Designing a Nanobody Against a Polyangium Translational Machinery Protein

The target is a translational machinery protein from Polyangium, possibly a single domain of it.

Target sequence: MNTRHAVVWLDHNEAHIFHLTPESYAGEVIKSPHAHTKLHRKAGPTASSGHAGEDQHYYHDVAEHLAGTEEILVVGPANAKIEFVRHLENHHHDLKSRVVAVETLDHPTDKEIAAHARTFFKREGTL

Starting nanobody, numbered sequentially: QVQLQESGGGLVQPGGSLRLSCAASGTLKSTSLLGWYRQAPGKERELVASILNDRDTEYAESVEGRFTISRDNVKNTLYLQMNSLKPEDTAMYYCRDQIRDSWGQGTQVTVSS

Computed backbone of the complex, before any changes:
């Protein structure tokens, strides 16, 4: 079975996507435009919810690079992974249905991300 | 298959507290993004809080600082502690496994003087 697997590790600044085969992986990095705009911080506590609107372009870009994937593992150190899954639910329903798990993974190397994902998908019997 | 059942709702005065529970018939996986949602009469269902494992949480602005989501993996149970309740918190509350798209049947919370 030629099931297409991917893992995405993301925080609010960047996403690392790896498309897996049994023998190898191909990786890519997507940068958040949010890091470019940090010079103009919003003031006060009422600005805290604005992160969802500022991050929609970033999460859309990440979702586009996962197109065609059959099973997706989403990982990351903090809340960007949760926000990304919510973005998929609201805007990319077809991809949302292909997310098979969400896991916490603090500051891994690219090799560690790929190895973690390979172990996960082999345990599920799909790689 | 996992079935979810909420409990702990009821009638409470403004400023009061309630603790909701969500029991699962199967094992709640640490890889599941679990959440509490609510739906007030005439309104759309909204996310209240999410938790991944027992560490990564997110809250709606309307409840941040007042509500706390948690889980007990030994008891296979998700919780929502609701403090400083307001009349606008009146709603049917649902637990959900957001990855498997499984919903409970709901428990009513009514905040009234």
């Amino acid at each position: 079975m030629n099931t297409r697997h991917a893992v995405v590790w993301l925080d609010h600044n960047e996403a690392h996507i790896f498309h897996l085969t049994p023998e190898s992986y191909a990786g890519e990095v997507i940068k958040s435009p949010h890091a470019h705009t940090k010079l103009h911080r919003k003031a006060g506590p009422t600005a805290s919810s604005g992160h969802a609107g500022e991050d929609q372009h970033y999460y859309h870009d990440v979702a586009e690079h996962l197109a065609g994937t059959e099973e997706i593992l989403v990982v990351g150190p903090a809340n960007a992974k949760i926000e990304f899954v919510r973005h998929l639910e609201n805007h990319h329903h077809d991809l949302k249905s292909r997310v098979v798990a969400v896991e916490t993974l603090d500051h891994p190397t690219d090799k560690e991300i790929a190895a973690h994902a390979r172990t996960f998908f082999k345990r599920e019997g799909t790689l | 298959q996992v079935q979810l059942q909420e409990s702990g709702g009821g009638l409470v005065q403004p400023g009061g507290s309630l603790r909701l529970s969500c029991a699962a018939s199967g094992t709640l996986k640490s890889t599941s993004l679990l959440g509490w949602y609510r739906q007030a009469p005439g309104k759309e269902r909204e996310l209240v809080a999410s938790i991944l494992n027992d560490r990564d949480t997110e809250y709606a602005e309307s409840v941040e600082g007042r509500f706390t989501i948690s889980r007990d993996n030994v008891k296979n149970t998700l919780y929502l502690q609701m403090n400083s309740l307001k009349p606008e918190d009146t709603a049917m509350y649902y637990c959900r496994d957001q990855i498997r798209d499984s919903w409970g049947q709901g428990t009513q919370v009514t905040v009234s003087s």

All structures and binding effects described here come from computation, not experiment.

The first step edits the binder's CDR2: L to S at position 52, R to T at 55 and D to G at 56. Predicted binding is worse than that of the parent, the best design so far. L52 rests against target K81, V102 and E103, R55 bonds to D106 and the P77 backbone, and D56 forms a salt bridge with K81 and a hydrogen bond with T104. Their smaller replacements only graze the target. Binder D54 picks up a bond to T104, apparently too little to compensate.

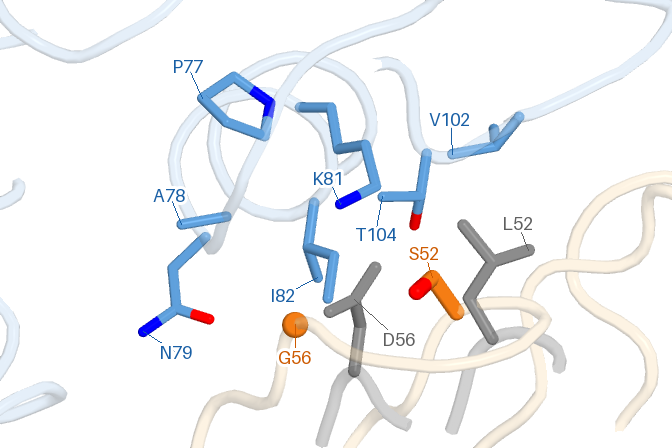
L to S at 52 and D to G at 56 near target K81, I82 and T104, with old side chains gray, new ones orange and target residues blue. The close-ups each come from a single predicted structure, whose polar contacts are dashed; the description keeps to bonds found in a majority of the models.

With I to L at position 99, in CDR3, the binder is predicted to underperform the parent. Both isomers touch target V99 and V102, but leucine trades V100 for A101. This small rearrangement does not clearly explain the loss.

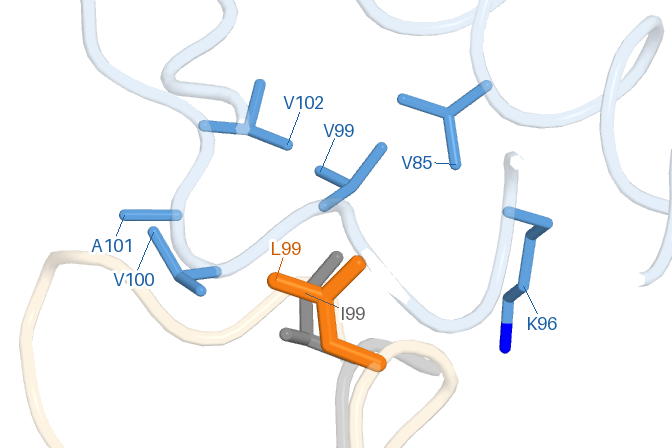
I to L at 99 beside target V99, V100, A101 and V102.

After T to A at position 31, in CDR1, modelled engagement of the target wanes. T31 lies against A101 and E103 in a target strand and shares a backbone hydrogen bond with V102. Alanine keeps none of this, and binder L33 and T57 also lose contacts. The larger side chain may help seat the backbone against the strand.

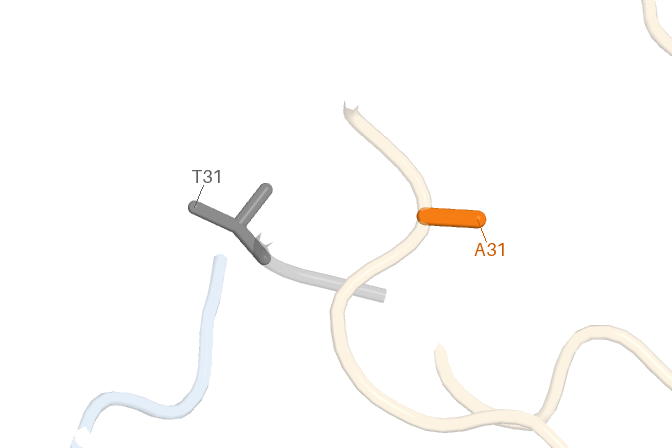
T to A at 31, with the old binder laid onto the new pose.

The next step combines S to R at position 30, S to V at 50 and L to R at 52. Predicted binding is far worse than the parent's. The serines only brush target V102 and I82, whereas L52 sits close against the target. The variant cannot be placed reliably. A positive charge beside target K81 is a plausible cause, though not an isolated one.

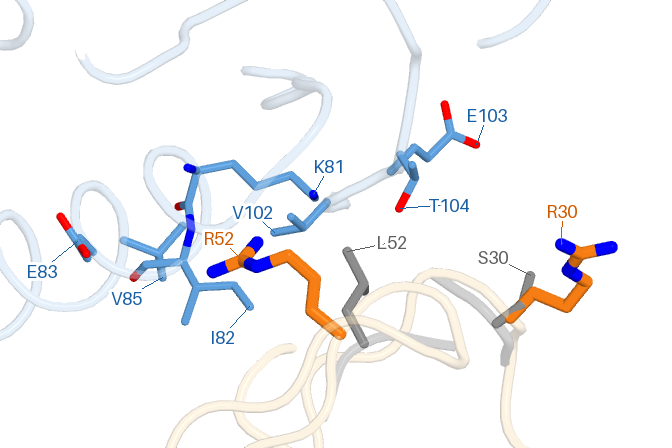
L to R at 52 and S to R at 30, laid onto the earlier pose near target K81, V102 and E103.

With L to M at position 52, R to F at 55 and D to S at 56, the binder is expected to fall far short of the parent. Methionine still reaches target K81 and V102, but F55 and S56 make no lasting contact, and the binder shifts. Losing the D56 salt bridge may matter, as in the first step, but the edits cannot be separated.

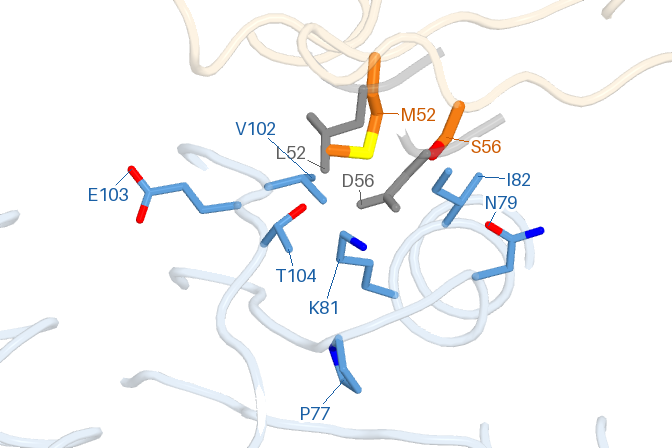
L to M at 52 and D to S at 56 near target K81, V102 and T104.

After R to W at position 55, modelled engagement intensifies, and this variant becomes the parent. Arginine's bonds to target P77 and D106 disappear, and tryptophan forms no persistent contact in their place. The contacts do not explain the gain, but they suggest that arginine's bonds are dispensable.

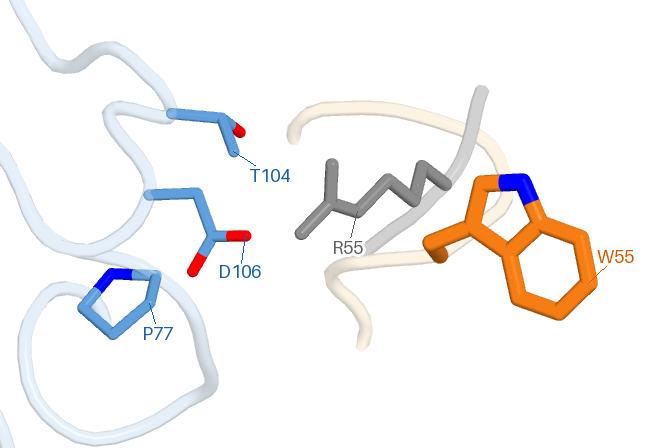
R to W at 55 near target P77, T104 and D106.

Predicted binding after T to Y at position 31 is worse than the parent's. Tyrosine preserves threonine's contacts with the target strand, reaches helix residues F120 and E124, and hydrogen-bonds to E124. Added contacts evidently do not guarantee a gain, and these leave the decline unexplained.

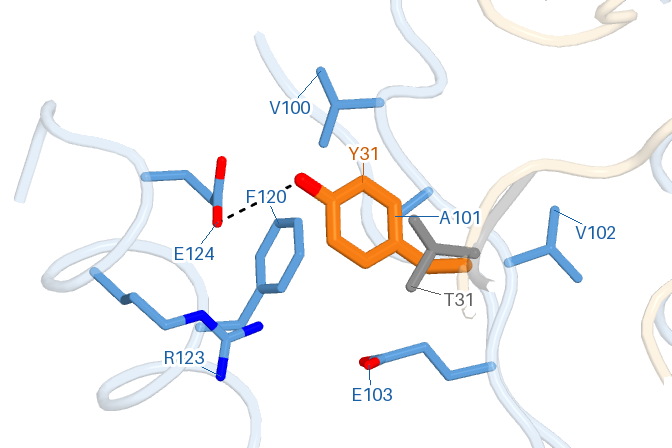
T to Y at 31 beside target A101, E103, F120 and E124.

With I to L at position 99, now alongside W55, the binder again appears to underperform the parent in the prediction. Leucine makes the same exchange of target V100 for A101. Isoleucine, which branches closer to the backbone, may fit somewhat better in this setting.

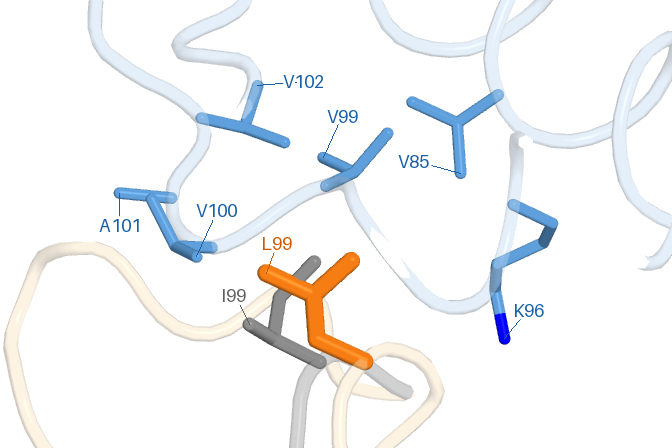
I to L at 99 beside target V99, V100, A101 and V102.

After N to G at position 53, in CDR2, modelled engagement wanes sharply. Asparagine hydrogen-bonds to target T104, while glycine has no side chain and drifts out of contact. The lost bond probably matters, and glycine's flexibility may also loosen the loop.

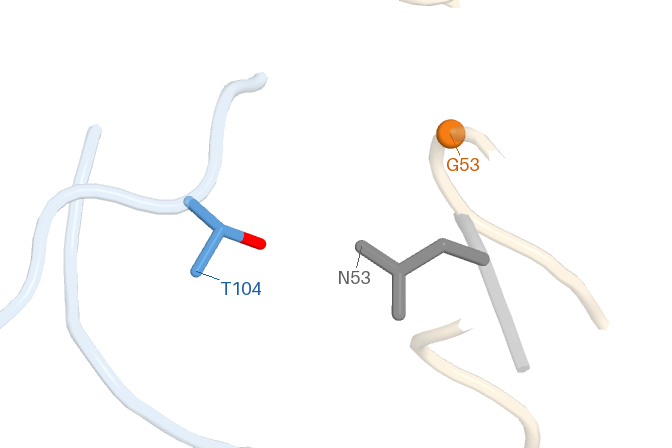
N to G at 53 beside target T104.

Predicted binding after Q to I at position 98, in CDR3, is better than the parent's, so the edit is kept along with W55. Both residues hydrogen-bond to target K96 through their backbone. With the contact unchanged, the reason is uncertain, although a branched, nonpolar side chain might steady the loop.

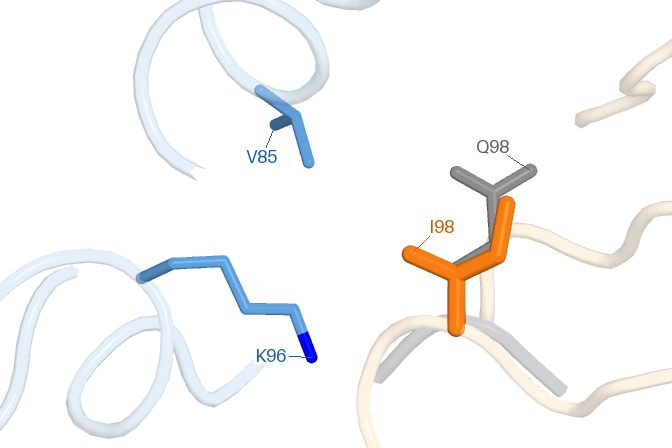
Q to I at 98 near target V85 and K96.

With L to W at position 52, T to Y at 57 and I to F at 99, the binder is expected to do far worse than the parent. L52 and I99 flank target V102, and the T57 backbone bonds to N79. With aromatic rings at these sites, no dependable binding arrangement emerges. Crowding is a reasonable guess, but no single ring can be blamed.

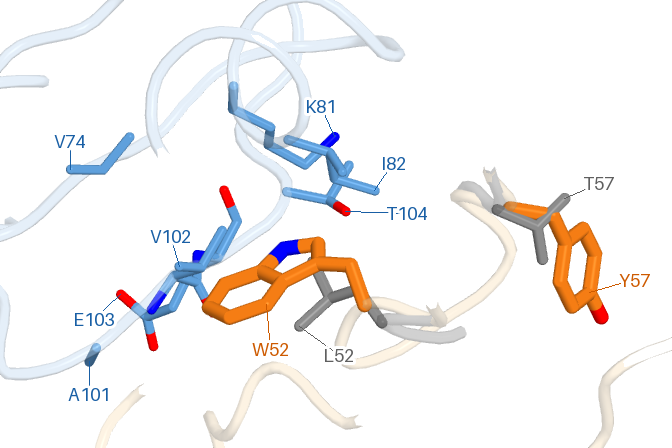
L to W at 52 and T to Y at 57, laid onto the earlier pose near target K81, I82 and V102.

After I to L at position 99, now next to I98, modelled engagement persists about unchanged, and the parent stays. Leucine again touches target V99, A101 and V102, and binder D56 also settles against K81. The earlier penalty is gone, suggesting that this edit's effect depends on its neighbors.

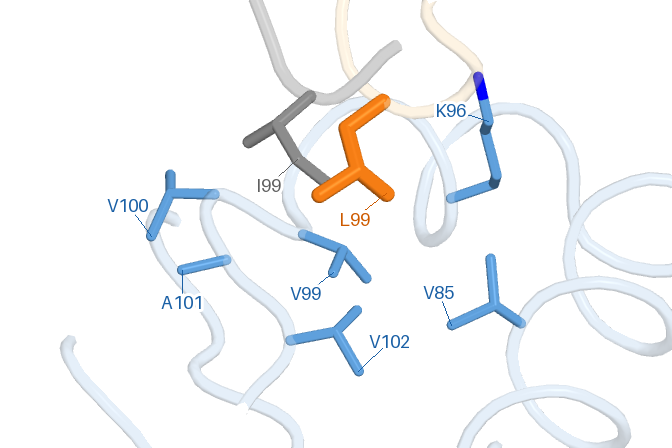
I to L at 99 beside target V99, V100, A101 and V102.

Predicted binding after L to K at position 52 is far worse than the parent's. Leucine's contacts with target K81, V102 and E103 give way to a complex that cannot be modelled with confidence. Lysine probably suffers from bringing a charge against nonpolar V102 and near the like charge of K81, as arginine may have earlier.

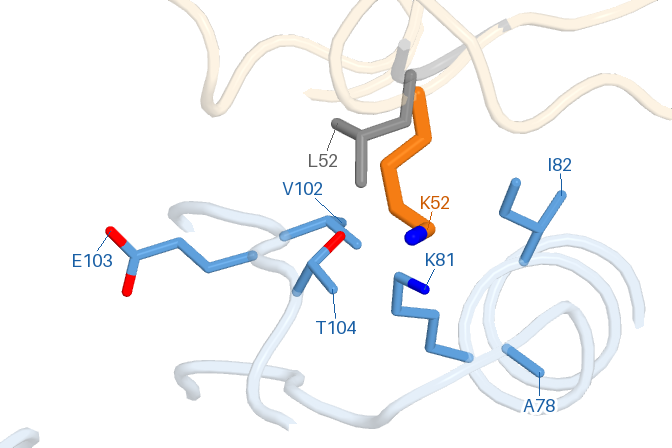
L to K at 52, laid onto the earlier pose near target K81, V102 and E103.

With E to N at position 58, in CDR2, the binder is predicted to trail the parent badly. Glutamate lies against I82 and forms a salt bridge with R86 on a target helix, despite the nearby negative E83. The shorter, neutral asparagine offers R86 only a hydrogen bond. Binder L47 gains contact with R86, but T57 loses its bond to N79. Both charge and reach seem to count at position 58.

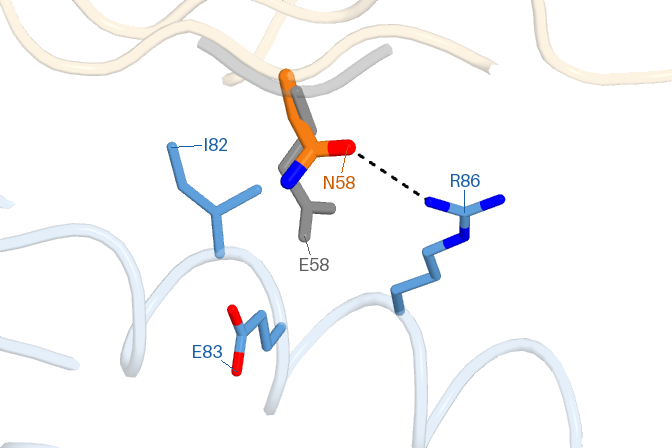
E to N at 58 beside target I82, E83 and R86.

After T to L at position 57, modelled engagement stays roughly level, and the parent is retained. The backbone bond to target N79 gives way to nonpolar contact with P45 and A47, while binder D56 nestles against K81. These changes may offset one another.

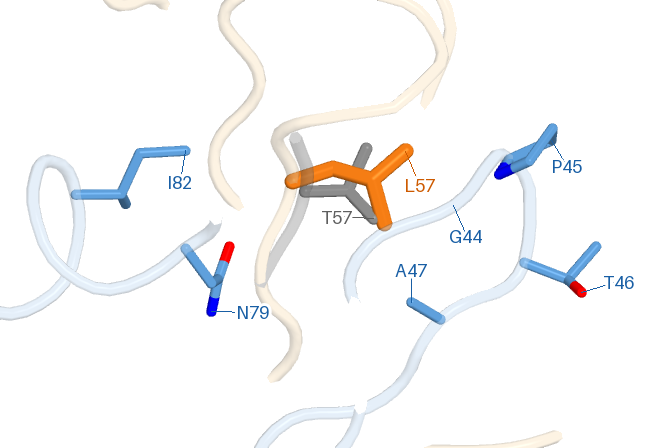
T to L at 57, with the old binder laid onto the new pose, near target P45, A47 and N79.

The next step joins T to Y at position 31, T to L at 57 and I to L at 99. Predicted binding is better than the parent's, and the edits are kept. Y31 adds target F120 and E124 to its strand contacts, L57 this time retains the backbone bond to N79, L99 trades V100 for A101, and binder D56 lies against K81. None of these edits helped alone, though Y31 was tested only before I98 arrived, so the credit belongs to the combination.

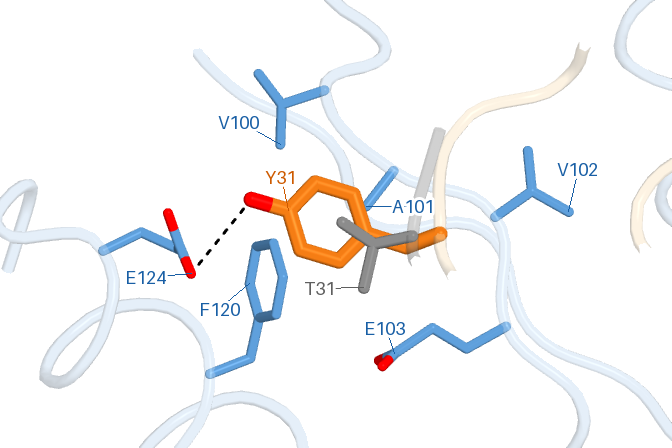
T to Y at 31 beside target A101, E103, F120 and E124.

This design, carrying Y31, W55, L57, I98 and L99, is the best overall. It is predicted to bind far better than the starting nanobody, with a confidently modelled interface.

Final sequence: QVQLQESGGGLVQPGGSLRLSCAASGTLKSYSLLGWYRQAPGKERELVASILNDWDLEYAESVEGRFTISRDNVKNTLYLQMNSLKPEDTAMYYCRDILRDSWGQGTQVTVSS

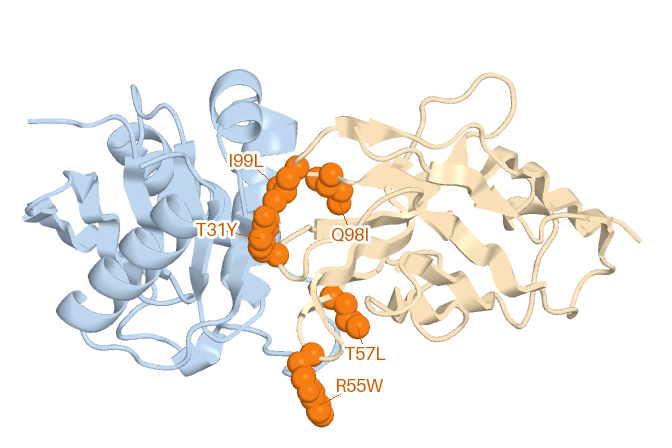
The final complex, with the target pale blue, the binder pale orange and side chains that differ from the start as orange spheres.

For this target, the predictions favor nonpolar contact around V99 to V102, I82 and V85, secured by polar bonds. On the binder, that means medium aliphatic side chains at positions 33, 52 and 99, and a residue at 31 large enough to lie along the target strand. Tyrosine serves there in the company of L57, I98 and L99. N53 supplies a hydrogen bond to target T104, and the acidic D56 and E58 pair with K81 and R86. Binder R96 pairs with E89, although neither it nor L33 was varied. Tryptophan at 55 and isoleucine at 98 are favored for reasons the contacts do not reveal.

The predictions argue against alanine at 31, a positive charge at 52, glycine at 53 and asparagine at 58. They also disfavor the combinations that remove D56 or place aromatic rings at 52, 57 and 99 together.